Nanobody designs against an XRE family transcriptional regulator

A helical lysine stood out in the target site, surrounded in the starting model by acidic side chains from the binder. The target was an XRE family transcriptional regulator from Bacillota, possibly a single domain of it, and the binder was a nanobody (VHH). All structures and binding effects here were predicted by a model, and experiments might show otherwise.

Target sequence: MLRLRQERQQRGLTQVKLSGMTGIASTDISAIENGWKRPYPGWKKRIAKALGVYGPKADQLFEEIR

Starting nanobody: QVQLVESGGGLVQAGGSLRLSCGASGTSGFIYLMGWYRQASGKQRELVASIFHIGYTIYADSVKGRFTISRDNAKNTVYLQMNSLKPEDTAVYYCKADAARGDDEYDYWGQGTQVTVSS

Computed backbone of the complex, before any changes:
Amino acid sequence: MLRLRQERQQRGLTQVKLSGMTGIASTDISAIENGWKRPYPGWKKRIAKALGVYGPKADQLFEEIR
Amino acid sequence: QVQLVESGGGLVQAGGSLRLSCGASGTSGFIYLMGWYRQASGKQRELVASIFHIGYTIYADSVKGRFTISRDNAKNTVYLQMNSLKPEDTAVYYCKADAARGDDEYDYWGQGTQVTVSS
Repeated sequence: MLRLRQERQQRGLTQVKLSGMTGIASTDISAIENGWKRPYPGWKKRIAKALGVYGPKADQLFEEIR
Repeated sequence: QVQLVESGGGLVQAGGSLRLSCGASGTSGFIYLMGWYRQASGKQRELVASIFHIGYTIYADSVKGRFTISRDNAKNTVYLQMNSLKPEDTAVYYCKADAARGDDEYDYWGQGTQVTVSS
């Protein structure tokens, strides 16, 4: 499970809402959060912006958490 | 290939209001996010407000309750209504548009418009 799921949920955003914000299909957002799919660099930037996360913390979104 | 044109800046007394506009033209793909940044003399550029094409907004804490961002997706135009202006709001205000094309992302900036708030 990626830190992205935690950070999204803390902001009260559904996967469907994040999909609408980023233009990334909700099935792809789910696959990314579960670690099944690596997001493209442009998708990482869009997701980070949707969560208001910038700089080094943006890269941490796509790290697995225990 | 996107041009951003800002308007609405100027000089205003403290407590006054201004409305900024920024229109995007050209071929850009999907403009999913538009917003306003500002830079006061001698300071780093900071986010003021941003709005996603679906209407979700983000505001800096310093402007919450005083500034309102909105957008017209049909015109690719973003607006910033600035009320209860303070001298510390004095800055050059920059429009930004974030676009997606395929798997890629592109950022575009306007040239800036000066807002000066006198006491």

Numbering ran sequentially along each chain, without an antibody scheme. The lysine, target K49, formed salt bridges with binder D98, E105 and D107 in CDR3, touched L33 in CDR1, and lay near the like-charged binder K96. Binder Y32 and A100 rested against target R46. In CDR2, binder F52, I54 and Y56 covered a largely nonpolar patch made of target L13, K17, G20, M21 and A50. Each design was made from the best one so far, called the template.

The first design, G102→D in CDR3, ranked about level with the start and was not kept. The glycine had only grazed target W43 and R46, while the aspartate hydrogen-bonded to R46 through its backbone. An acid near an arginine might seem attractive, but the new side chain formed no salt bridge.

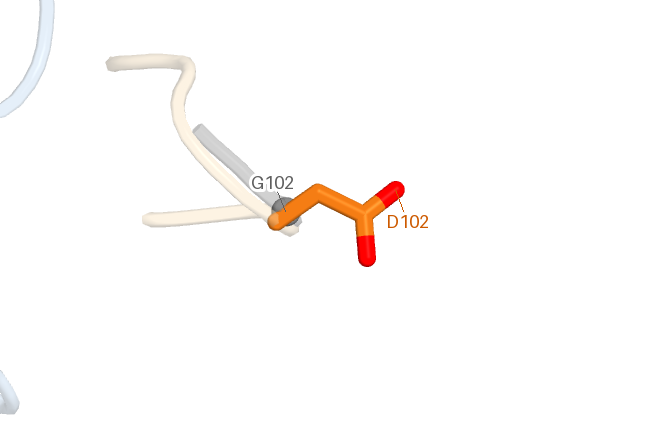
Close-up of G102→D, with the old residue gray and the new one orange; target residues, blue in these views, were too distant to be drawn. Throughout, dashed lines are the polar contacts of just the one model drawn; the text follows the consensus of the predictions, so the two can differ.

A100→V, also in CDR3, gave a large predicted loss and was dropped. The alanine had sat against target R46, and with valine the model found no reliable placement for the nanobody. Valine branches close to the backbone, so it may have been too bulky for a space that suited a methyl group.

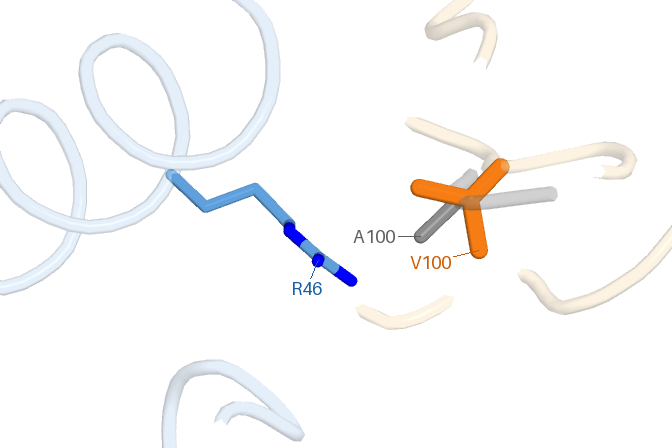
A100→V, shown with target R46.

Y32→K in CDR1 and I54→L in CDR2 together ranked far worse, and the template stayed. Binder Y32 had leaned on target R46, and I54 on target K17, G20 and M21; the variant had no dependable pose. Lysine might have repelled the arginine, and leucine's different branching might have fitted the helix less well, but the two effects could not be separated.

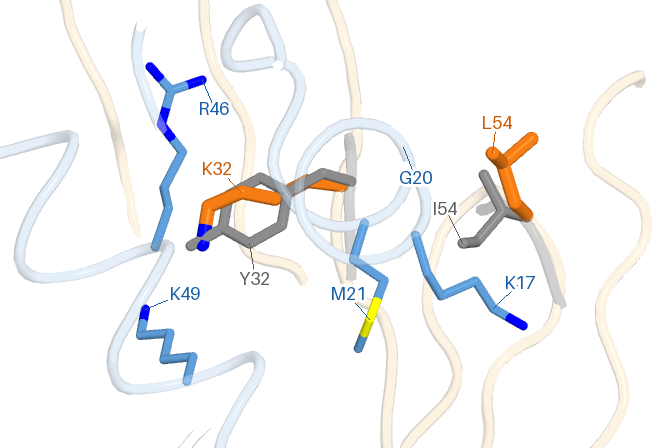
Y32→K and I54→L laid onto the template's pose, with target K17, G20, M21, R46 and K49.

Two CDR1 changes, F30→N and L33→Q, were expected to reduce affinity sharply and were discarded. F30 had only brushed target T22 and G23, whereas L33 had lain against target K49. Both hydrophobic side chains became polar amides, and the binding mode became uncertain. Losing nonpolar cover for the lysine's carbon chain was one possible cause, though neither change was tested alone.

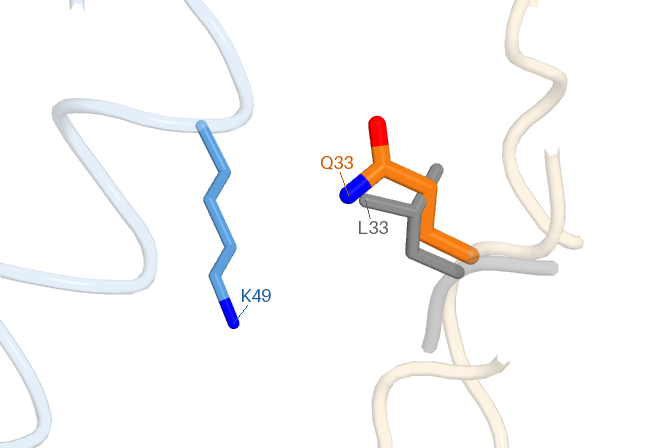
L33→Q, shown with target K49.

D103→H in CDR3 brought a predicted gain and became the template. Aspartate and histidine both rested on target Y40, so the contacts did not explain the difference. An imidazole ring may simply have been a better neighbor for an aromatic side chain than a carboxylate, which is costly to shield from water.

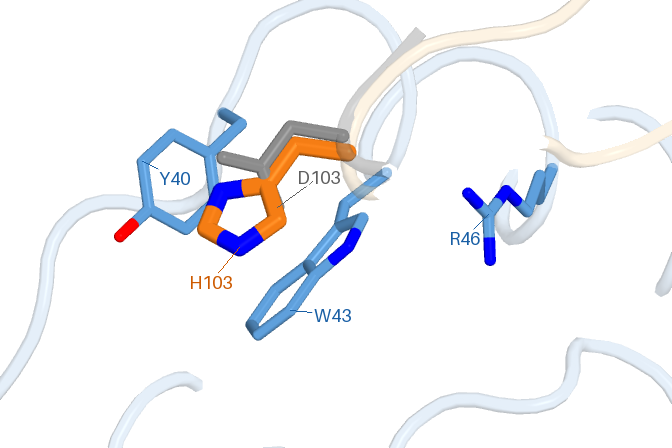
D103→H, shown with target Y40, W43 and R46.

With I58→Y in CDR2, the design ranked better, and the change was carried forward alongside H103. Isoleucine had made only glancing contact with target K49, A50 and G52. Tyrosine settled against A50 and G52 and hydrogen-bonded to their backbone. Backbone groups where a helix gives way to a loop often lack partners, and tyrosine apparently had the reach and polar tip to supply one.

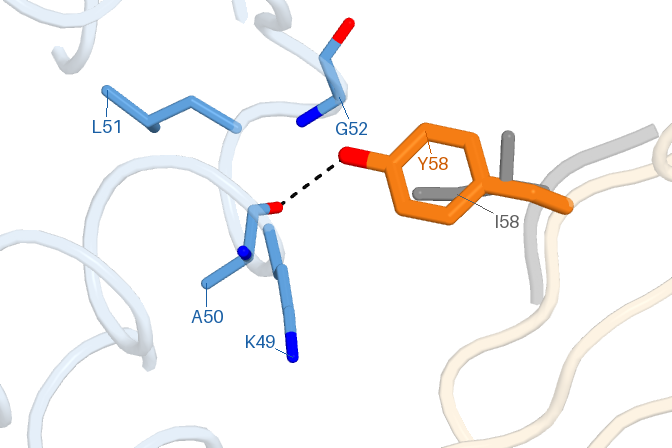
I58→Y, shown with target K49, A50, L51 and G52.

D107→E in CDR3 left the ranking essentially unchanged, so the template kept its aspartate. Either acid formed a salt bridge with target K49. The flexible lysine could probably meet the carboxylate at either side-chain length.

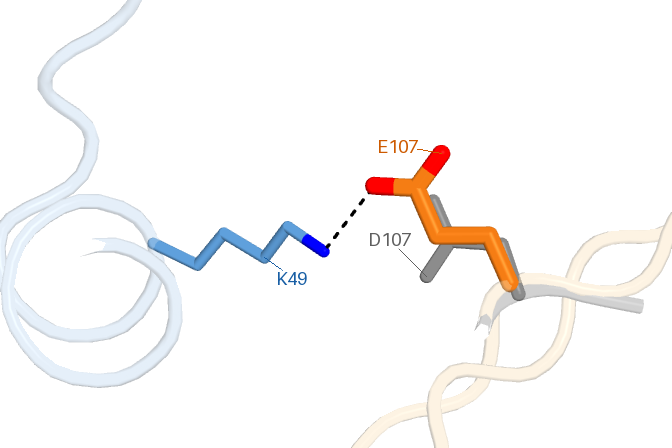
D107→E, shown with target K49.

The design combining Y58→W in CDR2 with E105→K in CDR3 was far inferior by the score and was set aside. Y58 had bonded to the backbone of target A50 and G52, while E105 had touched target K45 and paired with K49. No trustworthy pose emerged for the variant. Reversing a charge beside these lysines was a plausible source of repulsion, but the tyrosine hydroxyl was lost at the same time.

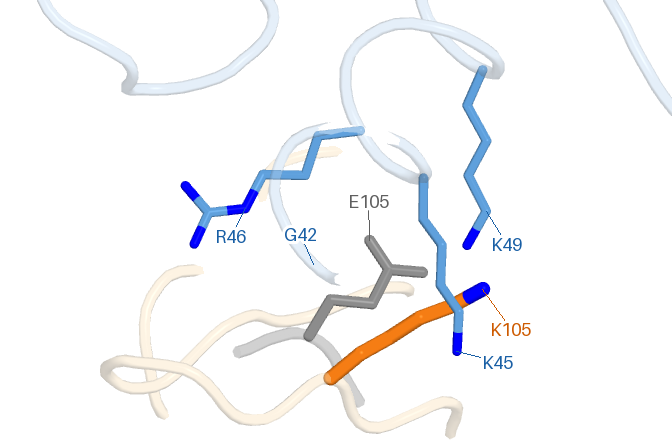
E105→K laid onto the template's pose, with target G42, K45, R46 and K49.

Y58→N produced a predicted loss, and tyrosine stayed. Asparagine kept no steady contact with the target, giving up both the packing and the hydrogen bonding at A50 and G52. Its amide can donate hydrogen bonds, but the side chain was probably too short to deliver them.

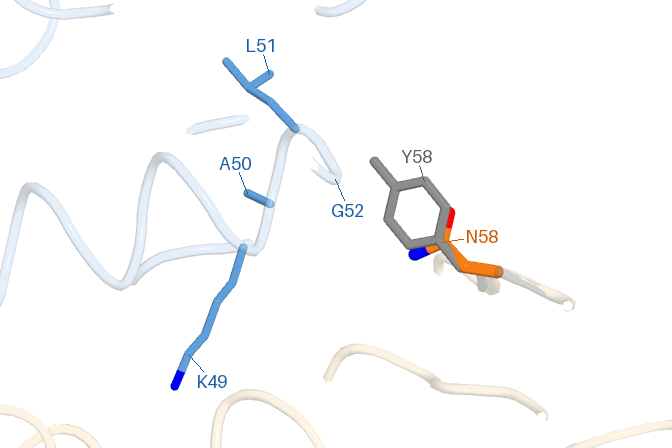
Y58→N, shown with target K49, A50, L51 and G52.

F52→W in CDR2 ranked far worse and was not adopted. Tryptophan retained phenylalanine's contacts with target M21 and A50 and also reached K49. Elsewhere, binder Y32 gained a hydrogen bond to K49, and binder E105 came against target G42 and R46. However, binder L33 left K49, binder Y56 left target L13, and binder Y58 lost its bond to the A50 backbone. The larger ring seemed to have displaced interactions worth more than those it added.

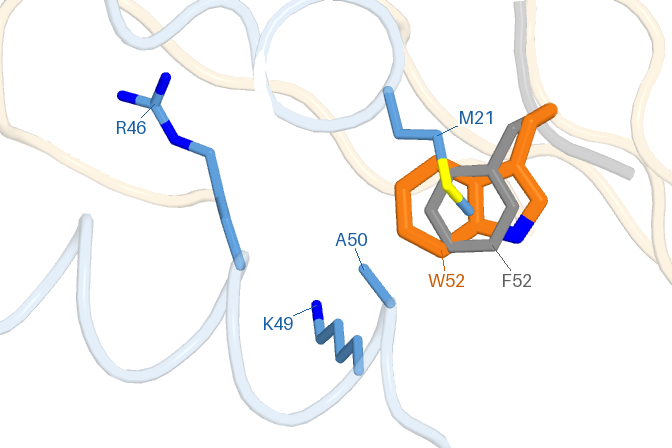
F52→W, shown with target M21, R46, K49 and A50.

Y32→S in CDR1 was expected to reduce affinity greatly, and the template was retained. Where tyrosine had lain against target R46, serine merely skimmed target M21. Binder Y58 also lost its packing against target G52, although binder E105 picked up contact with R46. An aromatic ring offers arginine a broad surface, which a small hydroxyl side chain presumably could not replace.

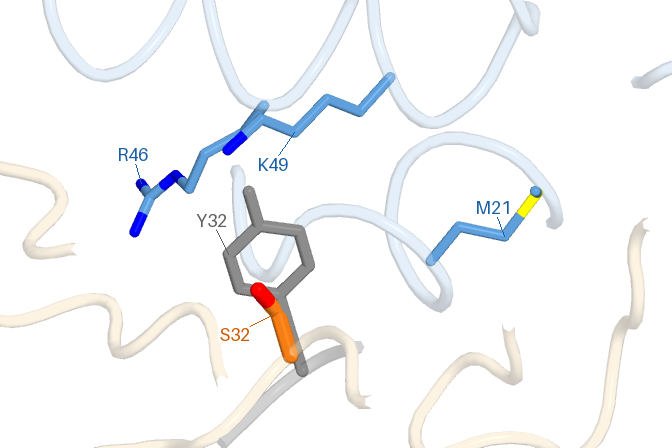
Y32→S, shown with target M21, R46 and K49.

E105→D and D107→E, made together in CDR3, were expected to enhance affinity, and both entered the template. Each position kept its salt bridge with target K49. E105 had packed against target K45, whereas the shorter D105 nestled against G42, K45 and R46, and binder Y32 gained a hydrogen bond to K49. Because D107→E alone had been neutral, the gain likely came from E105→D or from the pairing, which may have seated the loop closer to the helix at the same net charge.

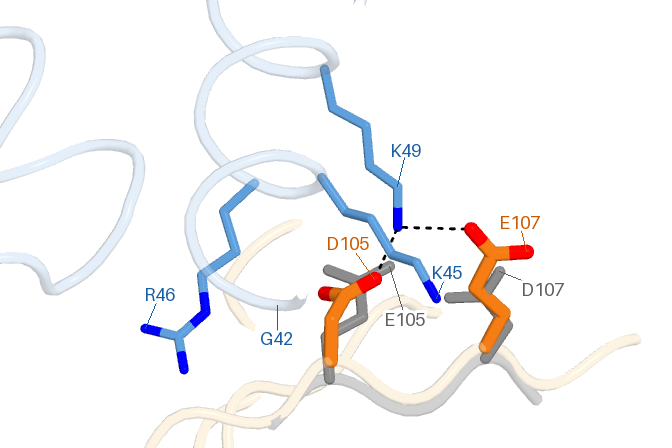
E105→D and D107→E, shown with target G42, K45, R46 and K49.

Y32→Q led to a large predicted loss and was rejected. Glutamine hydrogen-bonded to the backbone of target M21 and R46 and touched T22 and R46, but it lacked tyrosine's bond to K49. Binder F52 gained contact with K49, while binder D105 lost contact with target K45. Taken with the serine result, this suggested that polar contacts were no substitute for the tyrosine ring.

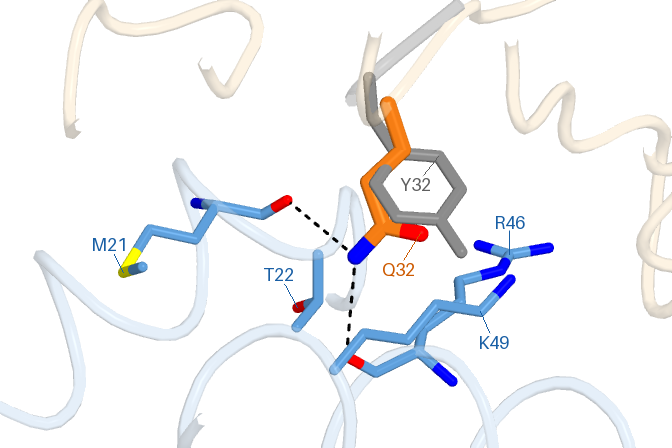
Y32→Q, shown with target M21, T22, R46 and K49.

Pairing Y32→D with Y58→Q made a design that ranked far worse, so both tyrosines remained. Y32 had engaged target R46 and K49, and Y58 had engaged target A50 and G52; without them, the nanobody could not be placed with confidence. Aspartate matched the site's positive charge, but removing both rings probably outweighed that. The share of each change was unknown.

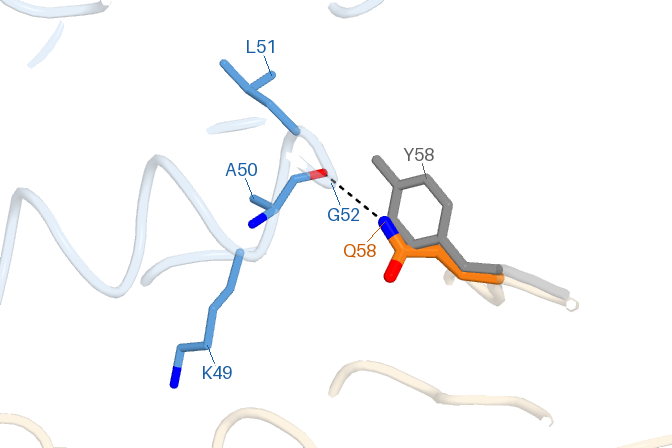
Y58→Q, shown with target K49, A50, L51 and G52.

Y58→R was about equal to the template by the score and did not replace it. Arginine gave up tyrosine's packing against target A50 and G52 but hydrogen-bonded to the backbone of K49 and A50. This supported the idea that position 58 needed a donor able to reach the target backbone more than it needed a ring.

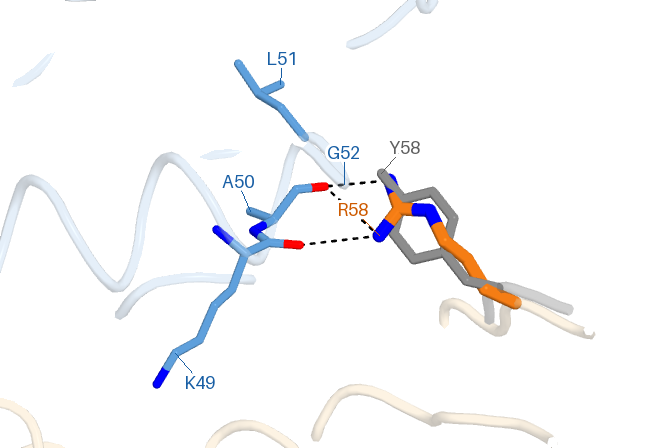
Y58→R, shown with target K49, A50, L51 and G52.

D104→N in CDR3 had no clear predicted effect and was not carried forward. Both residues used their own backbone to hydrogen-bond to target R46. That bond did not require a carboxylate, which may explain why this charge was dispensable even beside a basic surface.

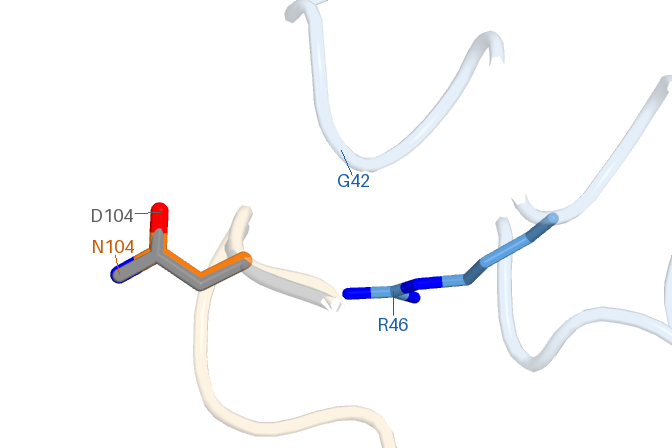
D104→N, shown with target G42 and R46.

Y58→W, this time alone, was inferior by the score, and tyrosine was kept. Tryptophan made no lasting target contact in place of those with A50 and G52. Although large, aromatic and able to donate a hydrogen bond, it probably could not point its ring NH where the tyrosine hydroxyl had been. The loss was milder than when it was paired with E105→K, hinting that the charge reversal had done harm, though the templates differed.

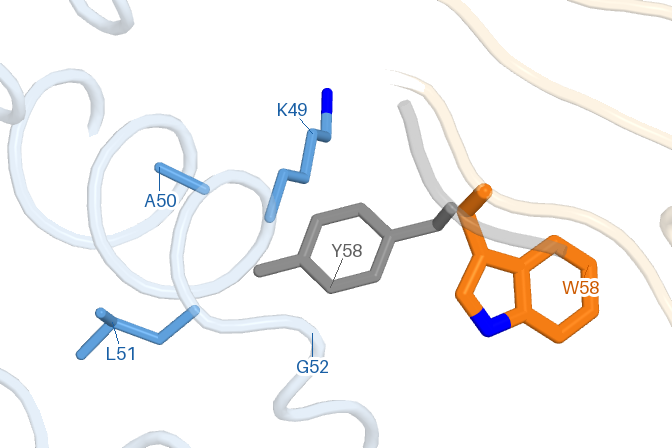
Y58→W, shown with target K49, A50, L51 and G52.

G102→K in CDR3 ranked about the same as the template, which stood. By then the glycine already had a backbone hydrogen bond to target R46, and lysine preserved it. Since an acid and a base had both been tolerated here, the side chain seemed to matter little.

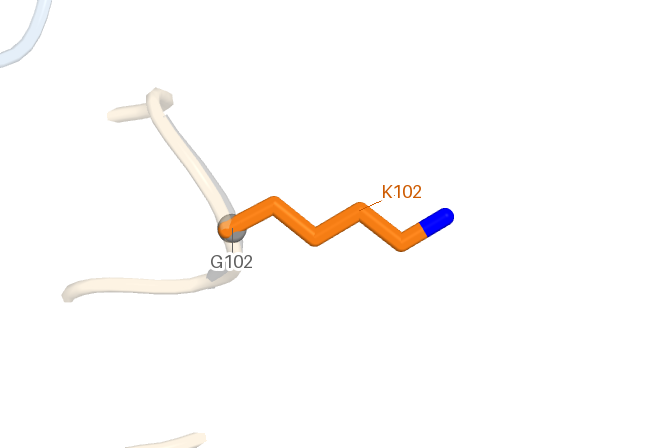
G102→K, with no target residue near enough to be drawn.

The best design overall carried I58→Y, D103→H, E105→D and D107→E. It ranked far better than the start, and its interface was predicted with confidence.

Final nanobody: QVQLVESGGGLVQAGGSLRLSCGASGTSGFIYLMGWYRQASGKQRELVASIFHIGYTYYADSVKGRFTISRDNAKNTVYLQMNSLKPEDTAVYYCKADAARGHDDYEYWGQGTQVTVSS

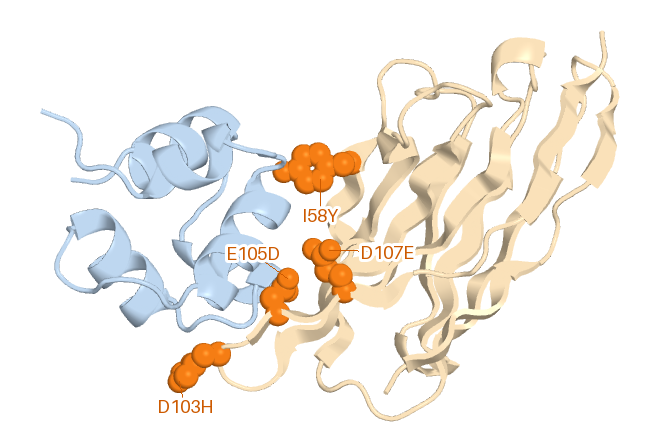
The whole final complex, with the target pale blue, the binder pale orange and the side chains that differ from the start as orange spheres.

The predictions favored a binder that surrounded target K49 with acids, best as D98, D105 and E107, with L33 alongside the lysine. They favored tyrosine at binder position 32, lying on target R46 and hydrogen-bonding to K49, a small alanine at 100 beside R46, and histidine at 103, which in the final model met target Y40 and W43. In CDR2, the preferred arrangement kept F52, I54 and Y56 over the patch around target M21. Position 58 called for a long donor that reached the target backbone near A50, with tyrosine and arginine about equal. Binder positions 102 and 104, which bonded through their backbones, tolerated the changes tried.

The predictions argued against extra bulk at binder positions 52 and 100, smaller polar replacements for Y32, and side chains at 58 that missed the target backbone. Lysine at 32 or 105 and a polar residue at 33 also looked unfavorable, although that evidence came only from paired changes.